Side-chain swaps in a minibinder against a TIGR00269 family protein

The target is a TIGR00269 family protein from unclassified Candidatus Micrarchaeota.

Target sequence: MKTMVECIRCGKEAVVELRYCKEDLCQYCFKELFEKRVWKANKDFSLVTRGDRIVVGVSGGKDSSALLFVLHKMAKKIGDVEIIPVLVNEGIEGYRNKAIEKARELCEKLGYELNIVSYKETVGFSMDEVMKVRGPNGHKSCTYCGVFRKNGLNQAALDFKANKLAIGHNADDTSQTFLMNLLRNETHRITKFGSQTSEEEGLVKRIKPLIYCLEKECAWYCEAAELPYYLGECPYANESFRGESKEFLNELEEKYPGVKFNLLHSFLSIQEELKKNPVEEKPFLKCASCGNPCAGVKCKKCEFVEELTSKKNASKS

Starting binder sequence: GWRPLPEEFKWILVRFMQFLARKSGDREMLARARRMERTGAYRDFAALMRVDQEFHRRLEALRAQ

Predicted structure:
């Protein structure tokens, strides 16, 4: 109780310990450090510019809450930037309502109207329904949810005539995905995975302002900035290959502080090197069912909707 | 081919292989990955990628059961 660790930058009481850089920080100096990393990502990747109309994916969770707040502050500083928060409601009973309450509270605090789009309306299934229909040979919940969420956010961005879609992917997400791509020998995904994507007709350019921020730091930032967010987990969360990479990296970081940032920097260096000798990119095709850009005849969203519709109809005997 | 991975990255990958082998119960692959770390063989990019590809195949086979 009496032993106070002092903030290395200002001398006030430290509330966080950044083991990877050996700094103990008070809430104000940590908040400043976090925001400087967002500005560095903005400078490195030209994420937000004057005239931008940005749909921000919000979920009520810590990452999306930090994302909305930092973009709100950036938009105020840059000027002539429009922020449109959008929540994709997957329709998970008991879970999503509480997350929506927190997202709405944040939007009200910042002076925004929260726009809500449902899976049910966009793809014809809630996640609760997907889990009932998919059967034993279906995909994991996160596979369906990820595809439907991306579809819903992109469609909302198009509907609002946004030129950018911001998502709360952080340094942990980047590191985990990079390990998964290497182990699966899918290096072509390395050049596509970054702080933003190429523009294509039907795909709004995605930006990732939190790419230099750790998952833990997003939570600490929400606490330091006194942001509302929902701590609960999706009831359909299952262990997956990505869950294993997350577990591994957390264990490794505990033993070797800084390894997540070392992995992130290695990824960005490799990505930059691959851009100097670009691999032939296959052009996007148009989905035969919905017209959205995709790599093949049908996009994953339409494939999954077709699968689930077929399985639902078969259960009628 | 493949471009060389940074040394730190190769080490992280061999540690990830050990983790996955331990979680899956694949004792042969665990021993191989530990040997690569101990001997420094993971620094040979071609050897590392051959073991990485074998890991991918073994993990897929285990998860299909």
């Amino acid at each position: 109780m009496k032993t106070m660790v002092e903030c290395i930058r200002c001398g006030k009481e430290a509330v966080v310990e950044l083991r990877y850089c050996k700094e103990d920080l008070c809430q104000y100096c940590f908040k400043e450090l976090f925001e400087k990393r967002v500005w560095k990502a903005n400078k490195d990747f030209s994420l937000v510019t004057r005239g931008d109309r940005i749909v921000v994916g919000v979920s009520g969770g810590k990452d999306s809450s930090a994302l909305l707040f930092v973009l709100h502050k950036m938009a105020k500083k840059i000027g002539d930037v429009e922020i449109i928060p959008v929540l994709v409601n997957e329709g998970i009973e008991g879970y999503r309502n509480k997350a929506i309450e927190k997202a709405r509270e944040l939007c009200e605090k910042l002076g925004y109207e929260l726009n809500i789009v449902s899976y049910k309306e966009t793809v014809g299934f809630s996640m609760d329904e997907v889990m009932k229909v998919r059967g034993p040979n279906g995909h994991k919940s996160c596979t369906y949810c990820g595809v439907f969420r991306k579809n819903g956010l992109n469609q909302a961005a198009l509907d609002f005539k946004a030129n950018k879609l911001a998502i709360g992917h952080n340094a942990d997400d980047t590191s985990q995905t990079f390990l998964m791509n290497l182990l699966r020998n899918e290096t072509h995904r390395i050049t596509k995975f970054g702080s933003q994507t190429s523009e294509e007709e039907g795909l709004v350019k995605r930006i990732k302002p939190l790419i230099y921020c750790l998952e833990k730091e997003c939570a600490w930032y929400c606490e330091a900035a006194e942001l509302p967010y929902y701590l609960g987990e999706c009831p359909y969360a299952n262990e997956s290959f990505r869950g294993e990479s997350k577990e591994f990296l957390n264990e490794l970081e505990e033993k070797y502080p800084g390894v997540k940032f070392n992995l992130l920097h290695s990824f960005l260096s490799i990505q930059e090197e691959l851009k100097k000798n670009p691999v032939e990119e296959k052009p996007f095709l148009k989905c035969a069912s919905c017209g959205n850009p995709c790599a093949g005849v049908k996009c994953k969203k339409c494939e999954f909707v077709e699968e689930l519709t077929s399985k639902k109809n078969a259960s009628k005997s | 081919g493949w471009r060389p991975l940074p040394e730190e990255f190769k080490w992280i990958l061999v540690r990830f292989m050990q983790f996955l082998a331990r979680k899956s119960g694949d004792r042969e692959m665990l021993a191989r990955a530990r040997r690569m770390e101990r001997t420094g063989a993971y620094r040979d990019f071609a050897a590392l990628m051959r073991v990485d590809q074998e890991f991918h195949r073994r993990l897929e086979a285990l998860r299909a059961q």

Every structure here is a computer prediction, and every outcome is calculated from the modelled interface rather than measured.

What happens when the binder's first helix takes two swaps, arginine 15 to proline and phenylalanine 19 to methionine? Arg15 rests on the target's Phe248, near the like charge of Lys255, while Phe19 lies across the target's Glu244, Glu247 and Phe248. Predicted affinity falls, so the starting design remains the best design so far. The variant cannot be placed reliably on the target. Proline may disrupt the helix and methionine lacks a flat ring, but their effects cannot be separated.

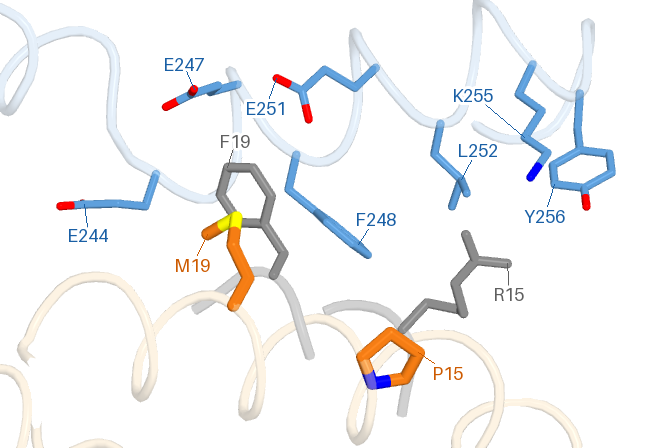
Arginine 15 to proline and phenylalanine 19 to methionine, with old side chains gray, new ones orange, and target residues including Glu244, Phe248 and Lys255 blue. Here and below, any dashes link polar atoms that lie close in one sampled model; the text counts only contacts that most of the models share.

How does leucine 20 to methionine fare? Leu20, also in the first helix, touches the target's Glu244. Predicted binding is about the same, and the swap is not kept. Met20 reaches the target's Phe241 as well as Glu244, and the binder's Trp2 and Phe55 pick up the target's Leu274 and Leu183, respectively. These added contacts bring no evident benefit.

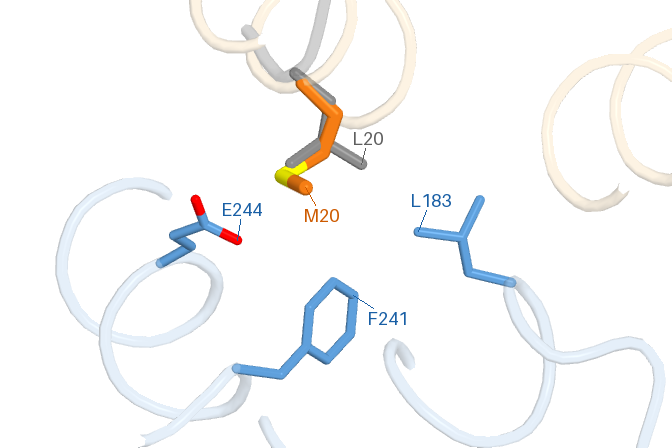
Leucine 20 to methionine, beside the target's Leu183, Phe241 and Glu244.

What about phenylalanine 55 to isoleucine, in the binder's third helix? Phe55 has no consistent contact with the target. The swap is computed to be neutral and is set aside. Ile55 has none either, which may explain the result, although the binder's Arg15 gains a hydrogen bond to the target's Tyr256.

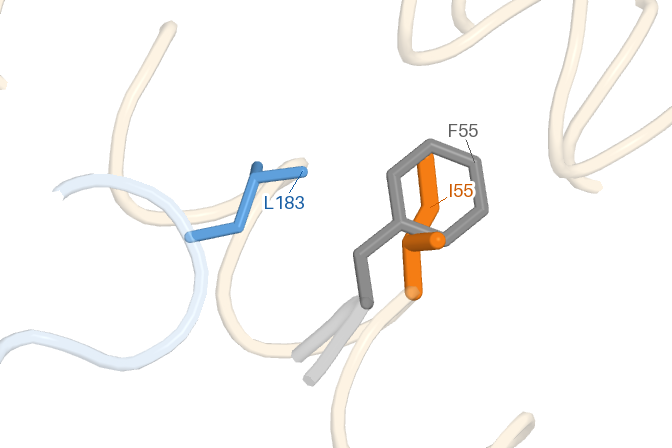
Phenylalanine 55 to isoleucine, with the target's Leu183.

What follows from changing phenylalanine 19 to arginine? The binder's ring lies against the target's Glu244, Glu247 and Phe248. This swap is predicted to diminish binding, and Phe19 stays. No dependable bound arrangement emerges. A positive charge might seem suited to two glutamates, but the site probably prefers a compact ring covering their carbon chains and the neighboring Phe248.

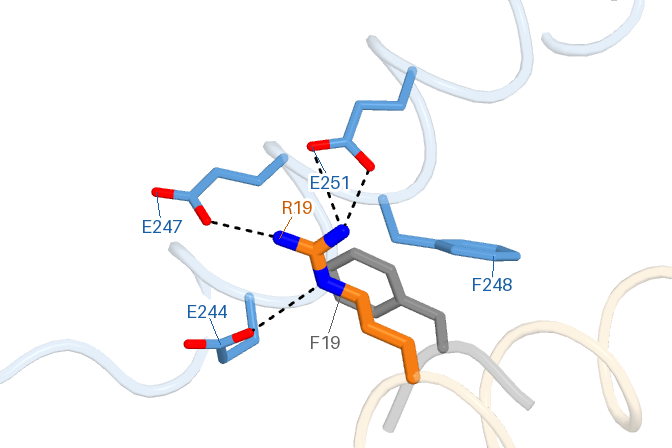
Phenylalanine 19 to arginine, facing the target's Glu244, Glu247, Phe248 and Glu251.

How does the binder respond to proline 6 to serine together with glutamine 53 to arginine? Pro6, in its opening loop, grazes the target's Ser266 and Ile270, and Gln53, in its third helix, grazes the target's Asn185. Predicted affinity holds steady, and neither swap is carried forward. Ser6 only brushes Ser266, and Arg53 only brushes Asn185, so both positions seem peripheral in this design.

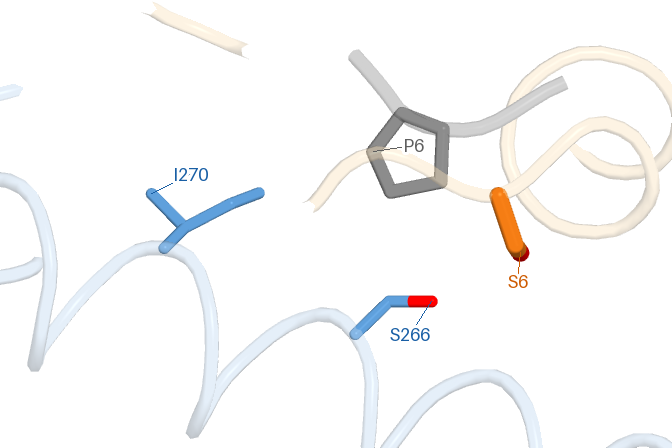
Proline 6 to serine, near the target's Ser266 and Ile270.

What does tryptophan 2 to leucine do? Trp2 sits in the binder's opening loop and leans on the target's Thr187. The swap is expected neither to help nor to hurt, and it is dropped. Leu2 finds no lasting partner, suggesting that the Thr187 contact alone contributes little.

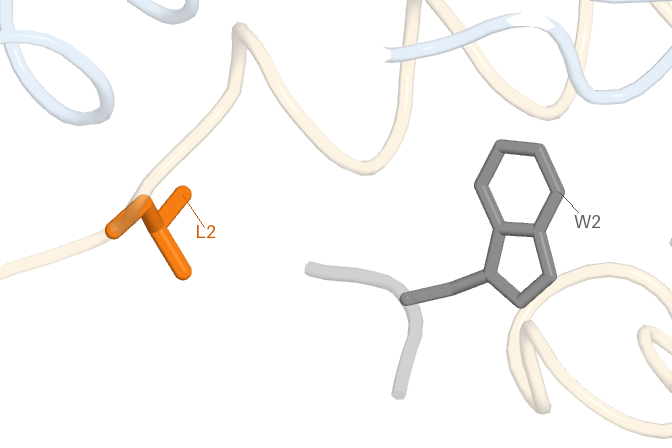
Tryptophan 2 to leucine, with the old binder overlaid on the new pose and no target residue near enough to draw.

What if tryptophan 2 to phenylalanine is paired with arginine 3 to histidine? Trp2 touches the target's Thr187, and Arg3 forms a salt bridge with the target's Glu273. Computed binding changes little, leaving the starting design as the best design so far. Neither new side chain holds a steady target contact, so the salt bridge appears dispensable too.

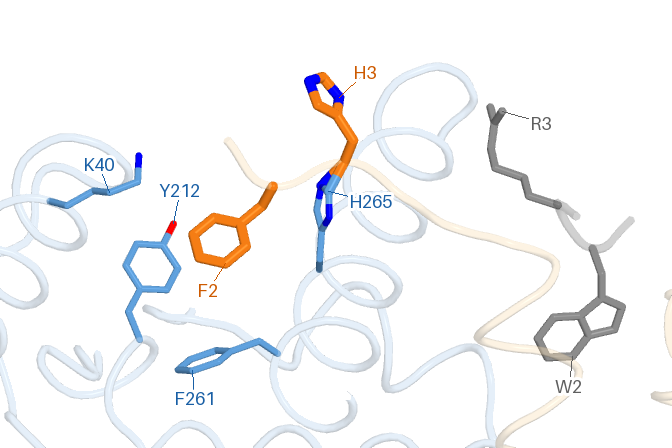
Tryptophan 2 to phenylalanine and arginine 3 to histidine, with the old binder overlaid on the new pose and the target's Lys40, Tyr212, Phe261 and His265 drawn.

What is the effect of isoleucine 12 to methionine alongside phenylalanine 19 to tryptophan? In the binder's first helix, Ile12 sits among the target's nonpolar Phe248, Leu252, Val259 and Leu263, and Phe19 covers the target's Glu244, Glu247 and Phe248. The pair is computed to be unfavorable, and neither swap is kept. The modelled complex is too uncertain to show what the new side chains touch. Flexible methionine may fill the nonpolar patch less snugly than branched isoleucine, or tryptophan may be too large for position 19, but this step cannot tell the two apart.

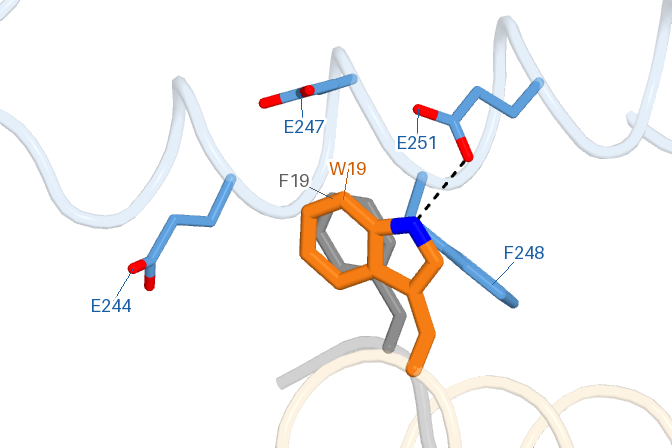
Phenylalanine 19 to tryptophan, next to the target's Glu244, Glu247, Phe248 and Glu251.

Where does arginine 3 to proline, combined with phenylalanine 55 to leucine, lead? The binder's Arg3 pairs with the target's Glu273, while its Phe55 has no regular partner across the interface. Predicted affinity rises sharply, and this becomes the best design so far. Pro3 nestles against the target's Glu273 and Leu274, while the binder's Trp2 gains the target's Leu182 and its Pro6 settles on Ser266. Leu55 still makes no steady contact. Proline may stiffen the loop in a shape that fits the target's helices, though this step does not isolate either swap.

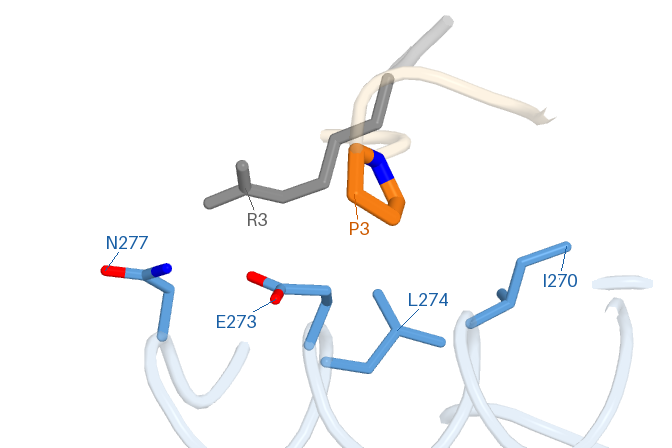
Arginine 3 to proline, beside the target's Ile270, Glu273, Leu274 and Asn277.

Building on that design, what comes of leucine 13 to phenylalanine plus lysine 23 to valine? Both lie in the first helix, where Leu13 meets the target's Leu183 and Lys23 makes a salt bridge with the target's Glu247. The pair is expected to hurt binding badly and is discarded. The binder's placement becomes too uncertain to read contacts from. A bulkier ring could crowd position 13, and valine both removes a charge and suits helices poorly, so either swap or both could be responsible.

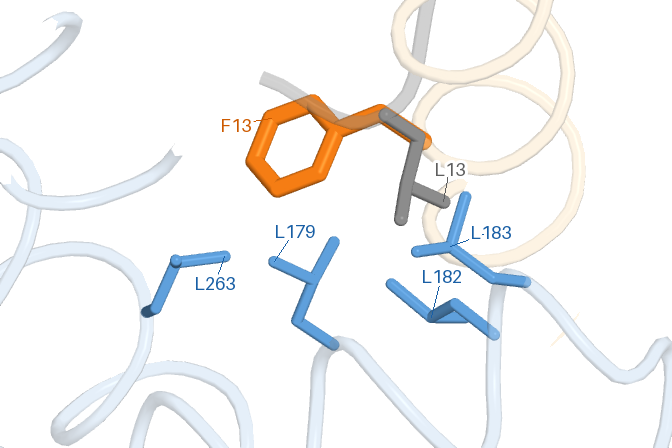
Leucine 13 to phenylalanine, among the target's Leu179, Leu182, Leu183 and Leu263.

How does phenylalanine 9 to alanine turn out? Phe9, near the start of the binder's first helix, presses against the target's Phe178, Leu182, Leu263, Ser266 and Ile270. The swap is predicted to boost binding, and it joins the best design so far. Ala9 only skims the target's Leu263 and Ser266, but the binder's Trp2 now reaches the target's Asn181, Asn185 and Glu186. Removing the ring may give the opening loop room to settle its tryptophan against the target. A side chain with many contacts can apparently still be in a neighbor's way.

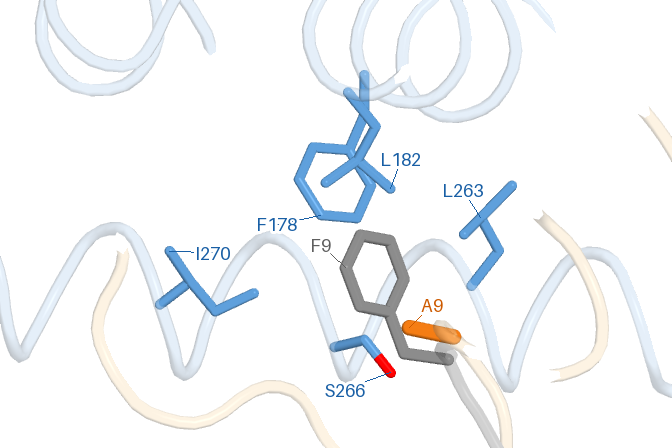
Phenylalanine 9 to alanine, with the target's Phe178, Leu182, Leu263, Ser266 and Ile270.

With Ala9 in place, what does aspartate 52 to alanine do? Asp52, in the binder's third helix, lies against the target's Leu183. This swap is computed to be favorable and is carried forward. Ala52 makes only glancing contact with Leu183, while the binder's Gln53 comes to rest on the target's Asn185. A charged group gives up surrounding water when held against leucine and gets little in return, so a small, nonpolar residue that also favors helices probably suits the spot better.

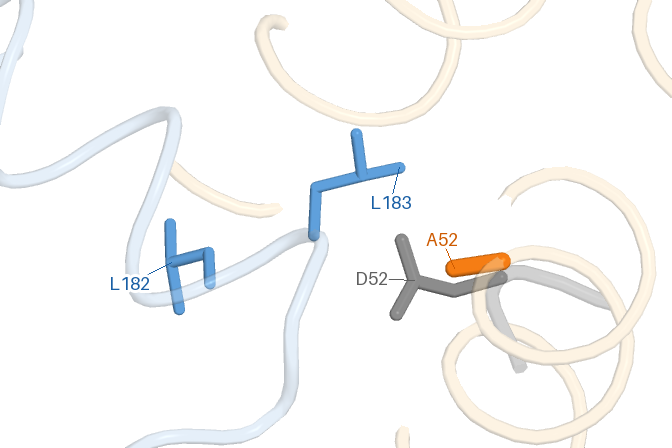
Aspartate 52 to alanine, near the target's Leu182 and Leu183.

What results from alanine 9 to glycine together with leucine 20 to glycine? The binder's Ala9 lightly touches the target's Leu263 and Ser266, and its Leu20 now meets the target's Leu183 as well as Glu244. Predicted affinity falls, so Ala9 and Leu20 stay. Gly9 forms a backbone hydrogen bond to Ser266, while Gly20 has no lasting contact. Elsewhere, the binder's Leu5 and Ile12 gain the target's Phe178 and Asn262, but its Leu13, Met49 and Arg63 lose the target's Leu182, Asn185 and Phe241, respectively. Two glycines may loosen the first helix, and losing the leucine removes nonpolar contact, though neither swap can be blamed alone.

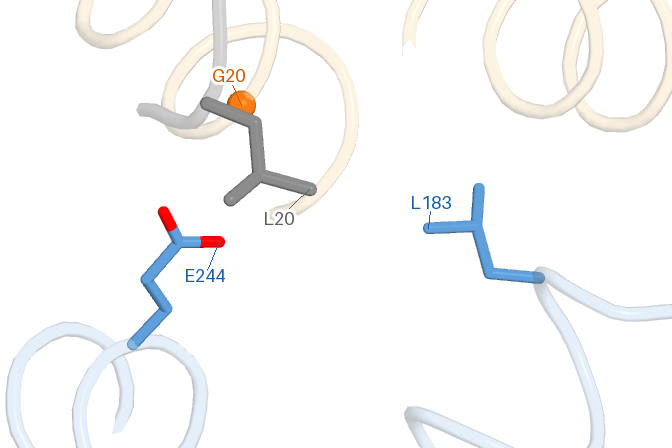
Leucine 20 to glycine, beside the target's Leu183 and Glu244.

How about alanine 64 to arginine? Ala64 lies at the end of the binder's third helix and has no regular contact with the target. Predicted affinity is essentially unchanged, and the swap is left out. Arg64 finds no steady partner either, so the added charge probably stays in the solvent.

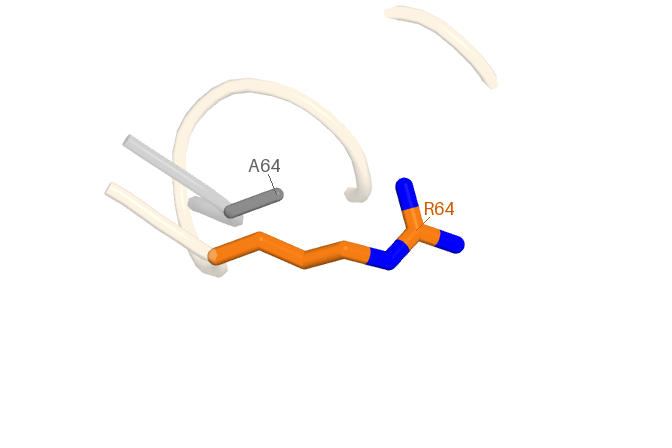
Alanine 64 to arginine, with no target residue close enough to draw.

What happens on changing arginine 22 to alanine? Arg22, in the binder's first helix, just grazes the target's Glu251. The swap is expected to make little difference, and the best design so far keeps its arginine. Ala22 has no consistent target contact, which suggests that the loose pairing of opposite charges adds little.

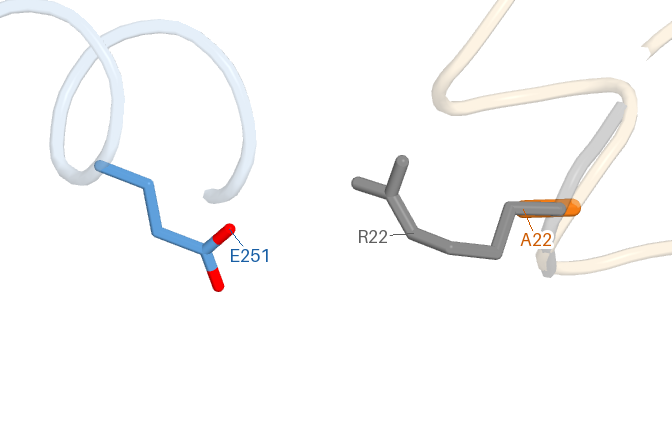
Arginine 22 to alanine, near the target's Glu251.

The best design overall carries four swaps: arginine 3 to proline, phenylalanine 9 to alanine, aspartate 52 to alanine and phenylalanine 55 to leucine. Its predicted binding is far better than that of the starting design, and its interface is modelled with confidence.

Final binder sequence: GWPPLPEEAKWILVRFMQFLARKSGDREMLARARRMERTGAYRDFAALMRVAQELHRRLEALRAQ

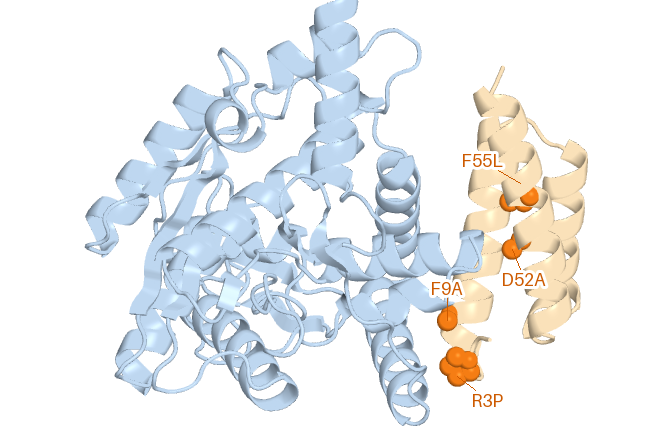
The whole final complex, with the target pale blue, the binder pale orange and the side chains that differ from the start as orange spheres.

The predictions favor a binder whose first helix presents a nonpolar face to the target. Its Trp11 meets the target's Leu252 and Tyr256, while its Ile12, Phe16 and Phe19 gather around the target's Phe248, and its Leu13 and Leu20 cover the target's Leu182 and Leu183. Methionine serves about as well as leucine at position 20. At the edge, the binder's Lys23 and Arg63 form salt bridges with the target's Glu247 and Glu244, though no step isolates their value.

In the opening loop, the predictions favor Pro3, which arrives together with Leu55, and a small alanine nearby at position 9. In that setting the binder's Trp2 spreads over a patch that includes the target's Phe178, Leu182, Ile190 and Ile270, and it hydrogen bonds to the target's Asn185. Binder position 52, facing the target's Leu183, does better with small, uncharged alanine than with aspartate.

The predictions argue against replacing the binder's Phe19, since every variant that does so fares worse, although only arginine is tried alone. They also caution against proline or glycine in the first helix, and against a bulkier residue 13 combined with the loss of Lys23, with each of these warnings resting on paired swaps.